Substitutions in a minibinder against a Deinococcus IrrE N-terminal-like domain protein

Target, an IrrE N-terminal-like domain-containing protein from Deinococcus: MRLSVVPLVLCSFLASCAPRVLGAPGWEIDALSTKASVKLVNAAEFGFCKDSLVGCSVPMGQGCVIMLDKTYFLNGTDRQKVLLLAHEFGHCLDGSKLLYSHNRFGDAGKIYGQYYAPASEGFAEAYARAYLEKCGTNLAPLGWGKGEKCELPDPKQVTAQNLLK

Starting binder, 77 residues: MEKKLSKESLAQMLDVAEVFVKMGEEAEKKDGKKAGNKSLMKALNWMKRVSKKYADAGDPQAKKAYEAVDELINLIQ

Folding the sequences together gives this model.
């Protein structure tokens, strides 16, 4: 009861259950025993992605919420779309499959440069590059568009070598 | 300079909060009330942070949202 009441109370206080046309378009990823809800938002105005203007994710066990900047994602090149979405799904897998071990990326930033610190970001970026290498710009495995099947990279097999592509 | 939380952002906030609520309902069924509240608290703390940003900038609708979210947090704890 308490959980189901929260949206109704917020609509009352926020003065709108805004029409669906104003909402966040999205889809779901159901892969590698992980369910992620992807939402396209105005990331700068929205404020959820504190350290990023283009995307973030919130892993919660085998669930995950991915928020992507709508303009950046929709207007991005196919490569930009893949690297962003697969990076954020990498965070979901870090939580669901690696239990935040980051596949041992603890020193990746110190070894491979400041771009790859902190360890969680180094893993997510490495996952995105492994995805790009294995699946190219085919985002169908992550629920966007249509394309041929491609087996997702196993997050346990992703290493810092993927950052050196 | 005036900052306001747009109607688009408010709608997006509600859409995202609904996902967290659904995740919390699933977690409560599987792992009990404490697990469900964890997901809900993530959504509420996020909404509080966004609302406070715009409330501090003088947006009266964001101030109302902040107060409502803060009250819900206190009721759940």
């Amino acid at each position: 009861m308490r959980l189901s009441v929260v949206p109704l109370v917020l609509c009352s206080f926020l003065a709108s259950c805004a029409p669906r046309v104003l909402g966040a378009p999205g889809w779901e990823i159901d892969a590698l025993s992980t369910k992620a809800s992807v939402k396209l938002v105005n990331a700068a105005e929205f404020g959820f992605c504190k350290d990023s203007l283009v995307g973030c994710s919130v892993p919660m066990g085998q669930g995950c919420v991915i928020m992507l900047d709508k303009t950046y994602f929709l207007n991005g090149t196919d490569r930009q779309k893949v690297l962003l979405l697969a990076h954020e799904f990498g965070h979901c897998l870090d939580g669901s499959k690696l239990l935040y071990s980051h596949n041992r990326f603890g020193d990746a930033g110190k070894i491979y440069g400041q771009y790859y610190a902190p360890a969680s970001e180094g893993f997510a970026e490495a996952y995105a590059r492994a995805y790009l290498e294995k699946c190219g710009t085919n985002l169908a495995p992550l629920g966007w568009g249509k394309g041929e099947k491609c087996e997702l990279p196993d997050p346990k097999q992703v290493t810092a070598q993927n950052l050196l592509k | 300079m005036e900052k306001k939380l747009s109607k688009e952002s408010l709608a997006q906030m509600l859409d995202v909060a609904e996902v967290f609520v659904k995740m919390g309902e699933e977690a409560e069924k599987k792992d009990g009330k404490k697990a469900g509240n964890k997901s809900l608290m993530k959504a509420l703390n996020w909404m509080k942070r966004v609302s406070k940003k715009y409330a501090d900038a003088g947006d009266p609708q964001a101030k109302k949202a902040y107060e409502a979210v803060d009250e819900l947090i206190n009721l759940i704890q």

The site combines a hydrophobic surface (target F46, F48, V58, M60, V65 and M67) with polar groups that include target K39 and E45. The binder addresses it with its first two helices, and in the starting model all three of its helices also touch the target's N-terminal segment. Every structure and binding outcome described here comes from computation, not experiment. Each round alters the parent, meaning the best design so far, and is judged against it.

Round 1 tests M47L in the binder's second helix, where methionine rests against target L10. Predicted affinity is higher than the parent's, and L47 is carried forward. Leucine keeps the L10 contact. Elsewhere, binder D15 gains a salt bridge to target K39, while binder S6, A11 and Q12 lose some contacts. A less flexible side chain may settle the helices differently, although the local contacts do not explain the gain.

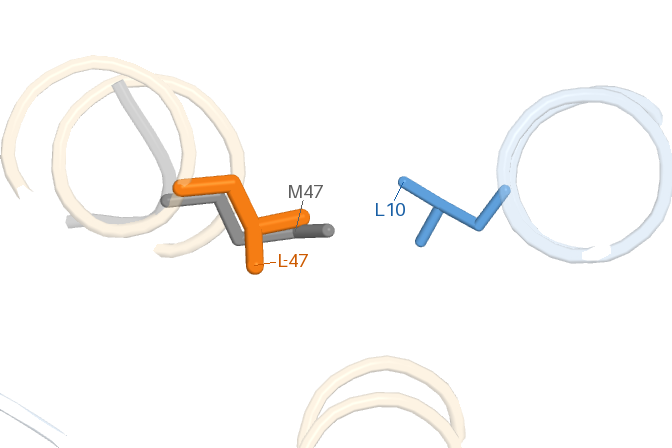
M47L near target L10, with the old side chain in gray, the new one in orange and target residues in blue. Each close-up shows one of several predicted models, with close polar atoms joined by dashes; some don't hold up in repeat predictions, and the text doesn't count them.

Round 2 makes E18A in the first helix, where glutamate forms a salt bridge with target R20. Predicted binding rises, and A18 joins the parent. Alanine makes no lasting contact with the target. The salt bridge appears dispensable, perhaps because its attraction does not repay the cost of desolvating and ordering charged side chains.

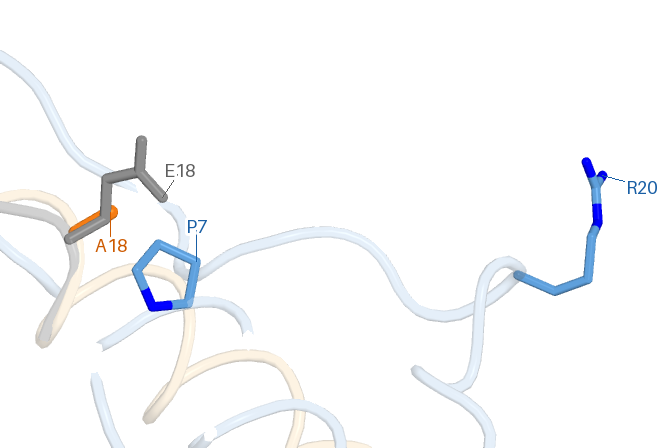
E18A with target P7 and R20.

Round 3 introduces F20I in the first helix, whose phenylalanine lies against target F48, V58 and V65. The substitution enhances computed affinity and is kept. Isoleucine retains F48 and V65, while binder S9 reaches target F46, binder V16 reaches target M67, and binder R49 hydrogen-bonds to the backbone of target G47. The smaller hydrophobic side chain may let its neighbors sit closer.

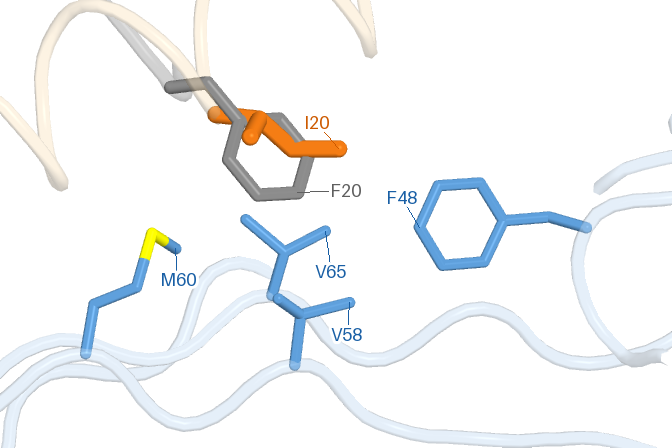
F20I with target F48, V58, M60 and V65.

Round 4 examines K42E in the second helix, where lysine only grazes target F48 and V58. It leaves the modelled hold on the target looser, so K42 stays. Glutamate just brushes V58, and binder S9, R49 and V50 lose contacts with target F46 and G47. A negative charge may be unwelcome here, since the acidic target D51 lies in this part of the site.

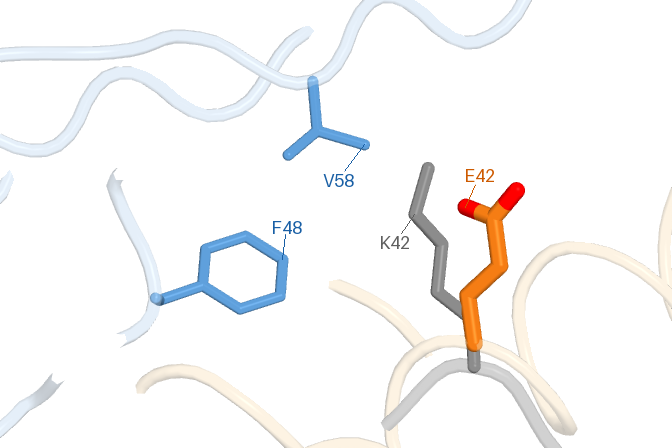
K42E with target F48 and V58.

Round 5 tries Q12M in the first helix, where glutamine contacts target A24 and F46. The binder is expected to bind much less avidly, and Q12 is retained. Methionine keeps those contacts and adds target V41, but the same S9, R49 and V50 contacts disappear from the binder. Glutamine hydrogen-bonds to the backbone of target N42 in the starting model, so the pocket may need a polar amide, though that bond is not evident in this parent.

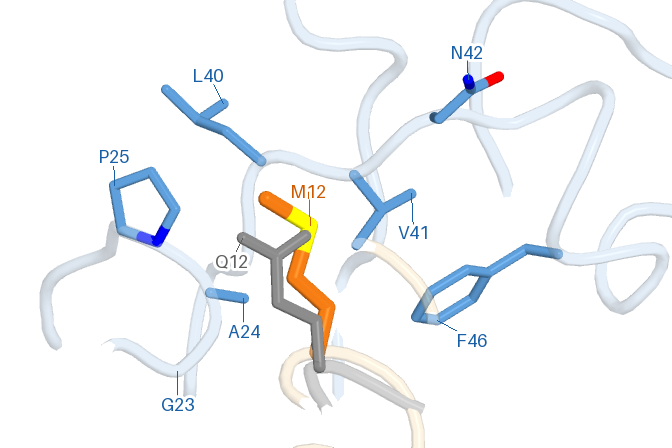
Q12M with target A24, V41, N42, F46 and nearby residues.

Round 6 makes A35F in the loop between the binder's first two helices, where alanine has no persistent partner on the target. The variant gains predicted affinity and becomes the parent. The new ring lies against target M60 and G61, although binder K30 loses its hydrogen bond to target Q62. Phenylalanine probably covers hydrophobic surface that alanine is too short to reach.

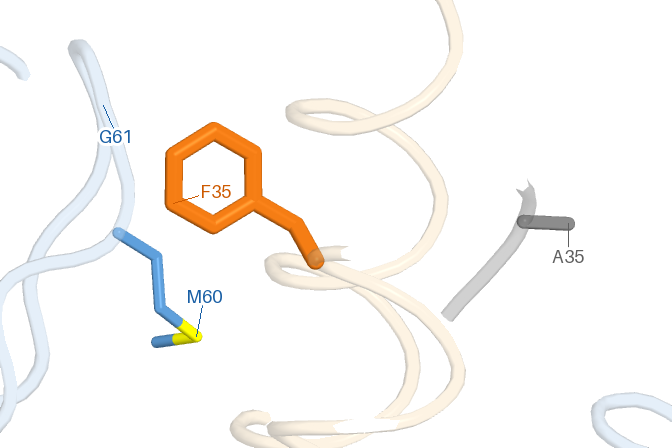
A35F with target M60 and G61, the old binder overlaid on the new pose.

Round 7 tests A18E, returning glutamate to a position where alanine stands clear of the target. Predicted affinity is similar to the parent's, and A18 remains. Glutamate restores the salt bridge to target R20 and touches target V6. Together with round 2, this suggests that the ion pair brings no net benefit in either background.

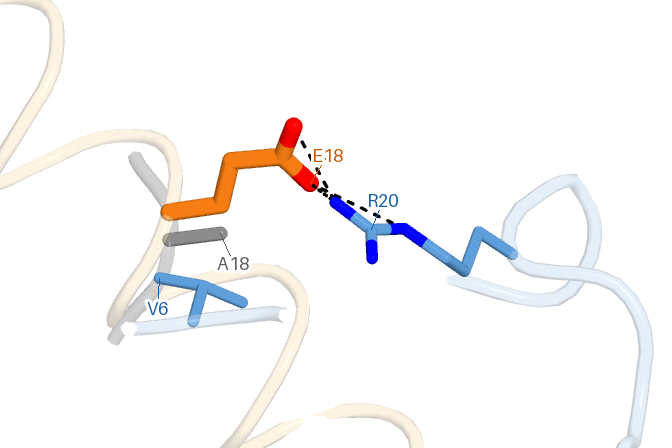
A18E with target V6 and R20.

Round 8 applies the reversion I20F, replacing an isoleucine that contacts target F48 and V65. Modelled binding drops, so I20 stays. The ring additionally reaches target V58 and M67, but binder V16 loses M67, and binder A27 and F35 lose target M60, despite some gains at binder M23 and K30. As in round 3, the bulkier residue seems to extend its own contacts at the expense of the surrounding fit.

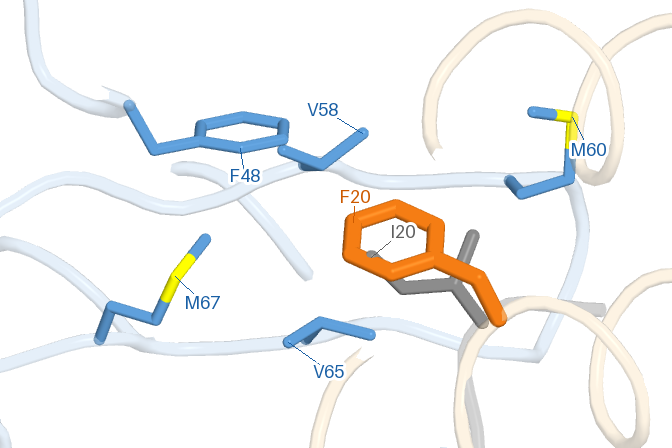
I20F with target F48, V58, M60, V65 and M67.

Round 9 combines G36A in the binder's loop with E71K in its third helix. G36 skims target R2, and E71 has no regular contact with the target. The pair enhances predicted affinity, and both are carried forward. Neither new side chain engages the target, but the binder repositions. Binder S6 gains a backbone hydrogen bond to target E45, and binder Q12 contacts target V41 and bonds to the backbone of target N42, while binder L14 leaves the target's N-terminal segment. A stiffer loop or the changed charge could be responsible, and the two cannot be separated.

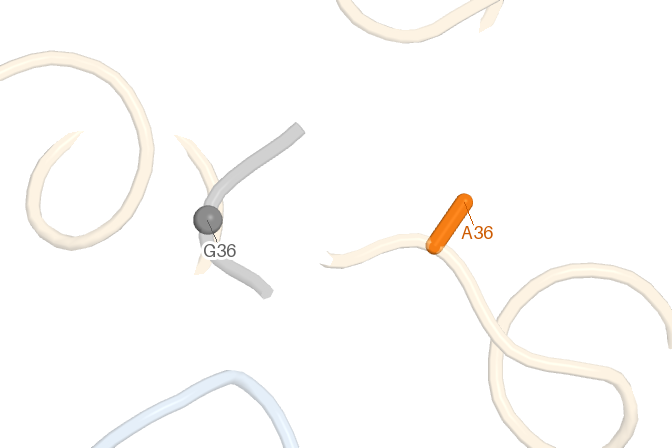
G36A, the old binder overlaid on the new pose, with no target residue near enough to draw.

Round 10 pairs D15F and M23E in the first helix. D15 touches target G23, hydrogen-bonds to the backbone of target A24 and forms a salt bridge with target K39, while M23 nestles among target S37, M60, G63 and C64. The computed hold on the target is far looser, and neither substitution is kept. F15 leans on K39 without the polar bonds, and E23 keeps M60 and bonds to the C64 backbone. The binder also loses the S6 and Q12 hydrogen bonds gained in round 9. Removing an anchoring charge and placing one against hydrophobic surface are both plausible costs, in unknown proportion.

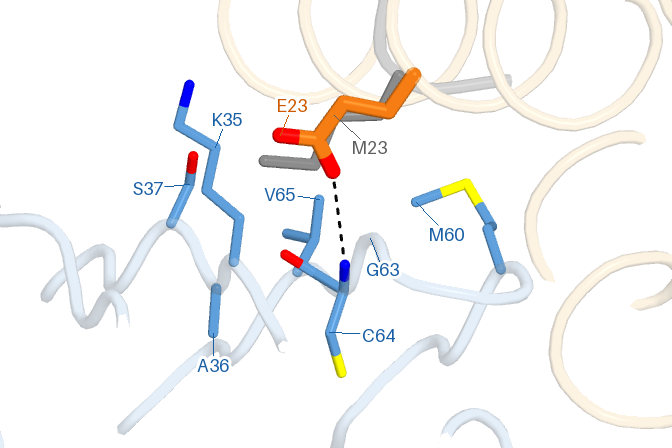
M23E with target S37, M60, G63, C64 and nearby residues.

Round 11 makes F35E, where the binder's loop phenylalanine covers target M60. The variant is expected to bind less avidly, so F35 stays. Glutamate hardly reaches M60, and the binder moves, giving up the S6 and Q12 contacts gained in round 9. Phenylalanine outperforms both alanine and glutamate here, consistent with a need for a large nonpolar surface.

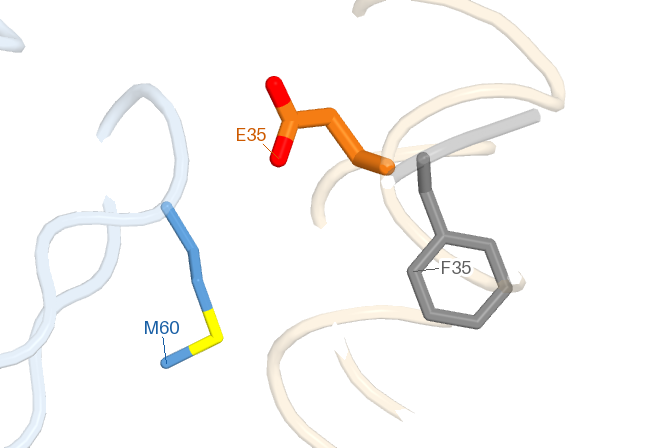
F35E with target M60, the old binder overlaid on the new pose.

Round 12 tests D15K alone, replacing the aspartate that engages target G23, A24 and K39. The variant loses a great deal of predicted affinity, and D15 is retained. No reliable binding arrangement emerges, so new contacts cannot be assigned. Lysine would likely repel K39 and cannot accept a hydrogen bond from the A24 backbone. Both variants lacking this aspartate fare very poorly, which suggests that it is an anchor.

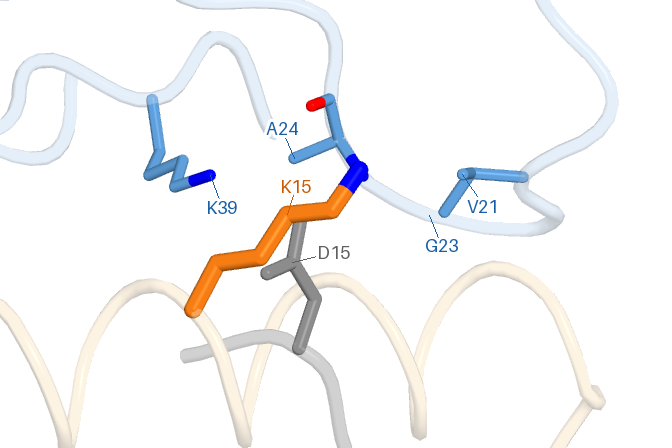
D15K with target V21, G23, A24 and K39, the variant overlaid on the earlier design's pose.

Round 13 introduces V19T in the first helix, where valine contacts target V65. Predicted affinity is similar, and the parent keeps V19. Threonine preserves the V65 contact and hydrogen-bonds to target K39. It has nearly the same shape as valine, and the new bond may only offset the cost of desolvating its hydroxyl.

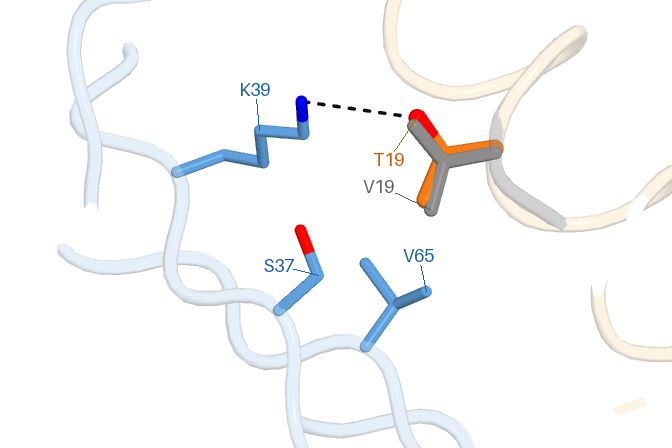
V19T with target S37, K39 and V65.

Round 14 examines K53L in the second helix, where lysine makes no sustained contact with the target. Computed binding stays about level, and K53 remains. Leucine also finds no partner, so the position appears to lie outside the interface.

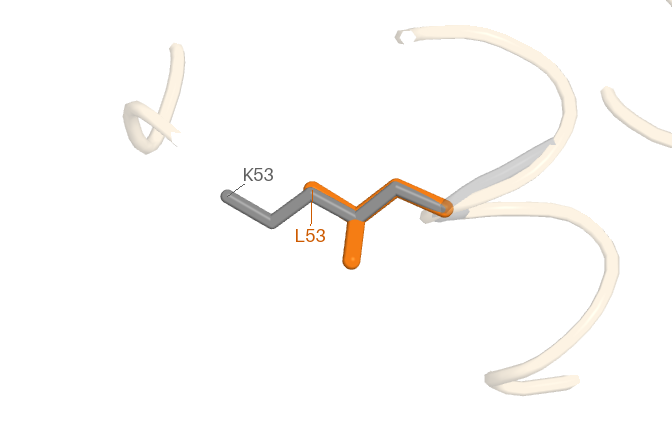
K53L, with no target residue near enough to draw.

Round 15 makes A11K in the first helix, where alanine lightly brushes target L22 and G23. The substitution is roughly neutral for predicted affinity and is not adopted. Lysine just grazes G23, and binder D15 loses its contact with that glycine. This edge position probably lets a long side chain extend into solvent.

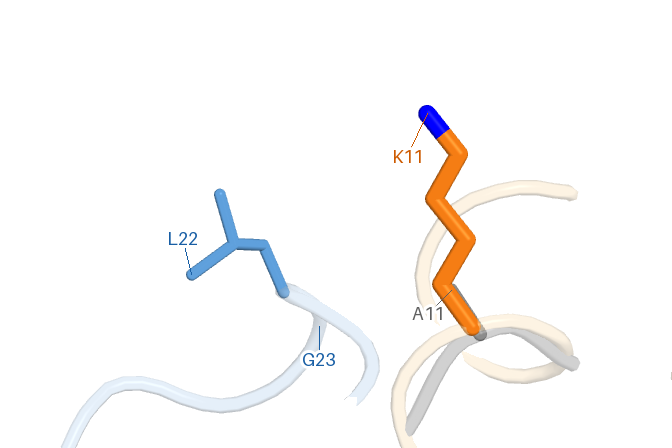
A11K with target L22 and G23.

The best design overall is that of round 9, carrying E18A, F20I, A35F, G36A, M47L and E71K. It is predicted to bind far better than the starting binder, and its interface is modelled with confidence.

Final binder: MEKKLSKESLAQMLDVAAVIVKMGEEAEKKDGKKFANKSLMKALNWLKRVSKKYADAGDPQAKKAYEAVDKLINLIQ

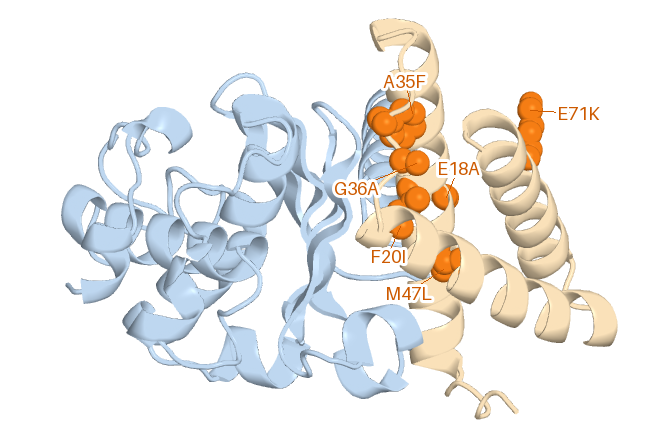
The whole final complex, with the target in pale blue, the binder in pale orange and side chains that differ from the start as orange spheres.

Against this target, the predictions favor polar anchors beside a closely fitted hydrophobic patch. Binder position 15 is best served by aspartate, facing target K39 and the A24 backbone, and position 12 by glutamine, facing the target N42 backbone. The hydrophobic patch prefers isoleucine over phenylalanine at binder position 20, against target V58, M60 and V65, and a large nonpolar ring at position 35, over M60. Leucine is favored at binder position 47 and lysine at 42. In the final model both contact target F48, and the lysine pairs with target D51. Binder S6 and S9 bond to target E45, and binder M13, V16 and W46 surround target F46, although no round tests these positions.

The predictions argue against lysine at binder position 15, methionine at 12, glutamate at 35 or 42, and the combination of D15F with M23E. Binder positions 11, 19 and 53 tolerate the substitutions tried. Extra contacts alone are a poor guide: neither the salt bridge to target R20 nor a hydrogen bond from binder position 19 improves predicted binding, and the final interface no longer relies on the target's N-terminal segment.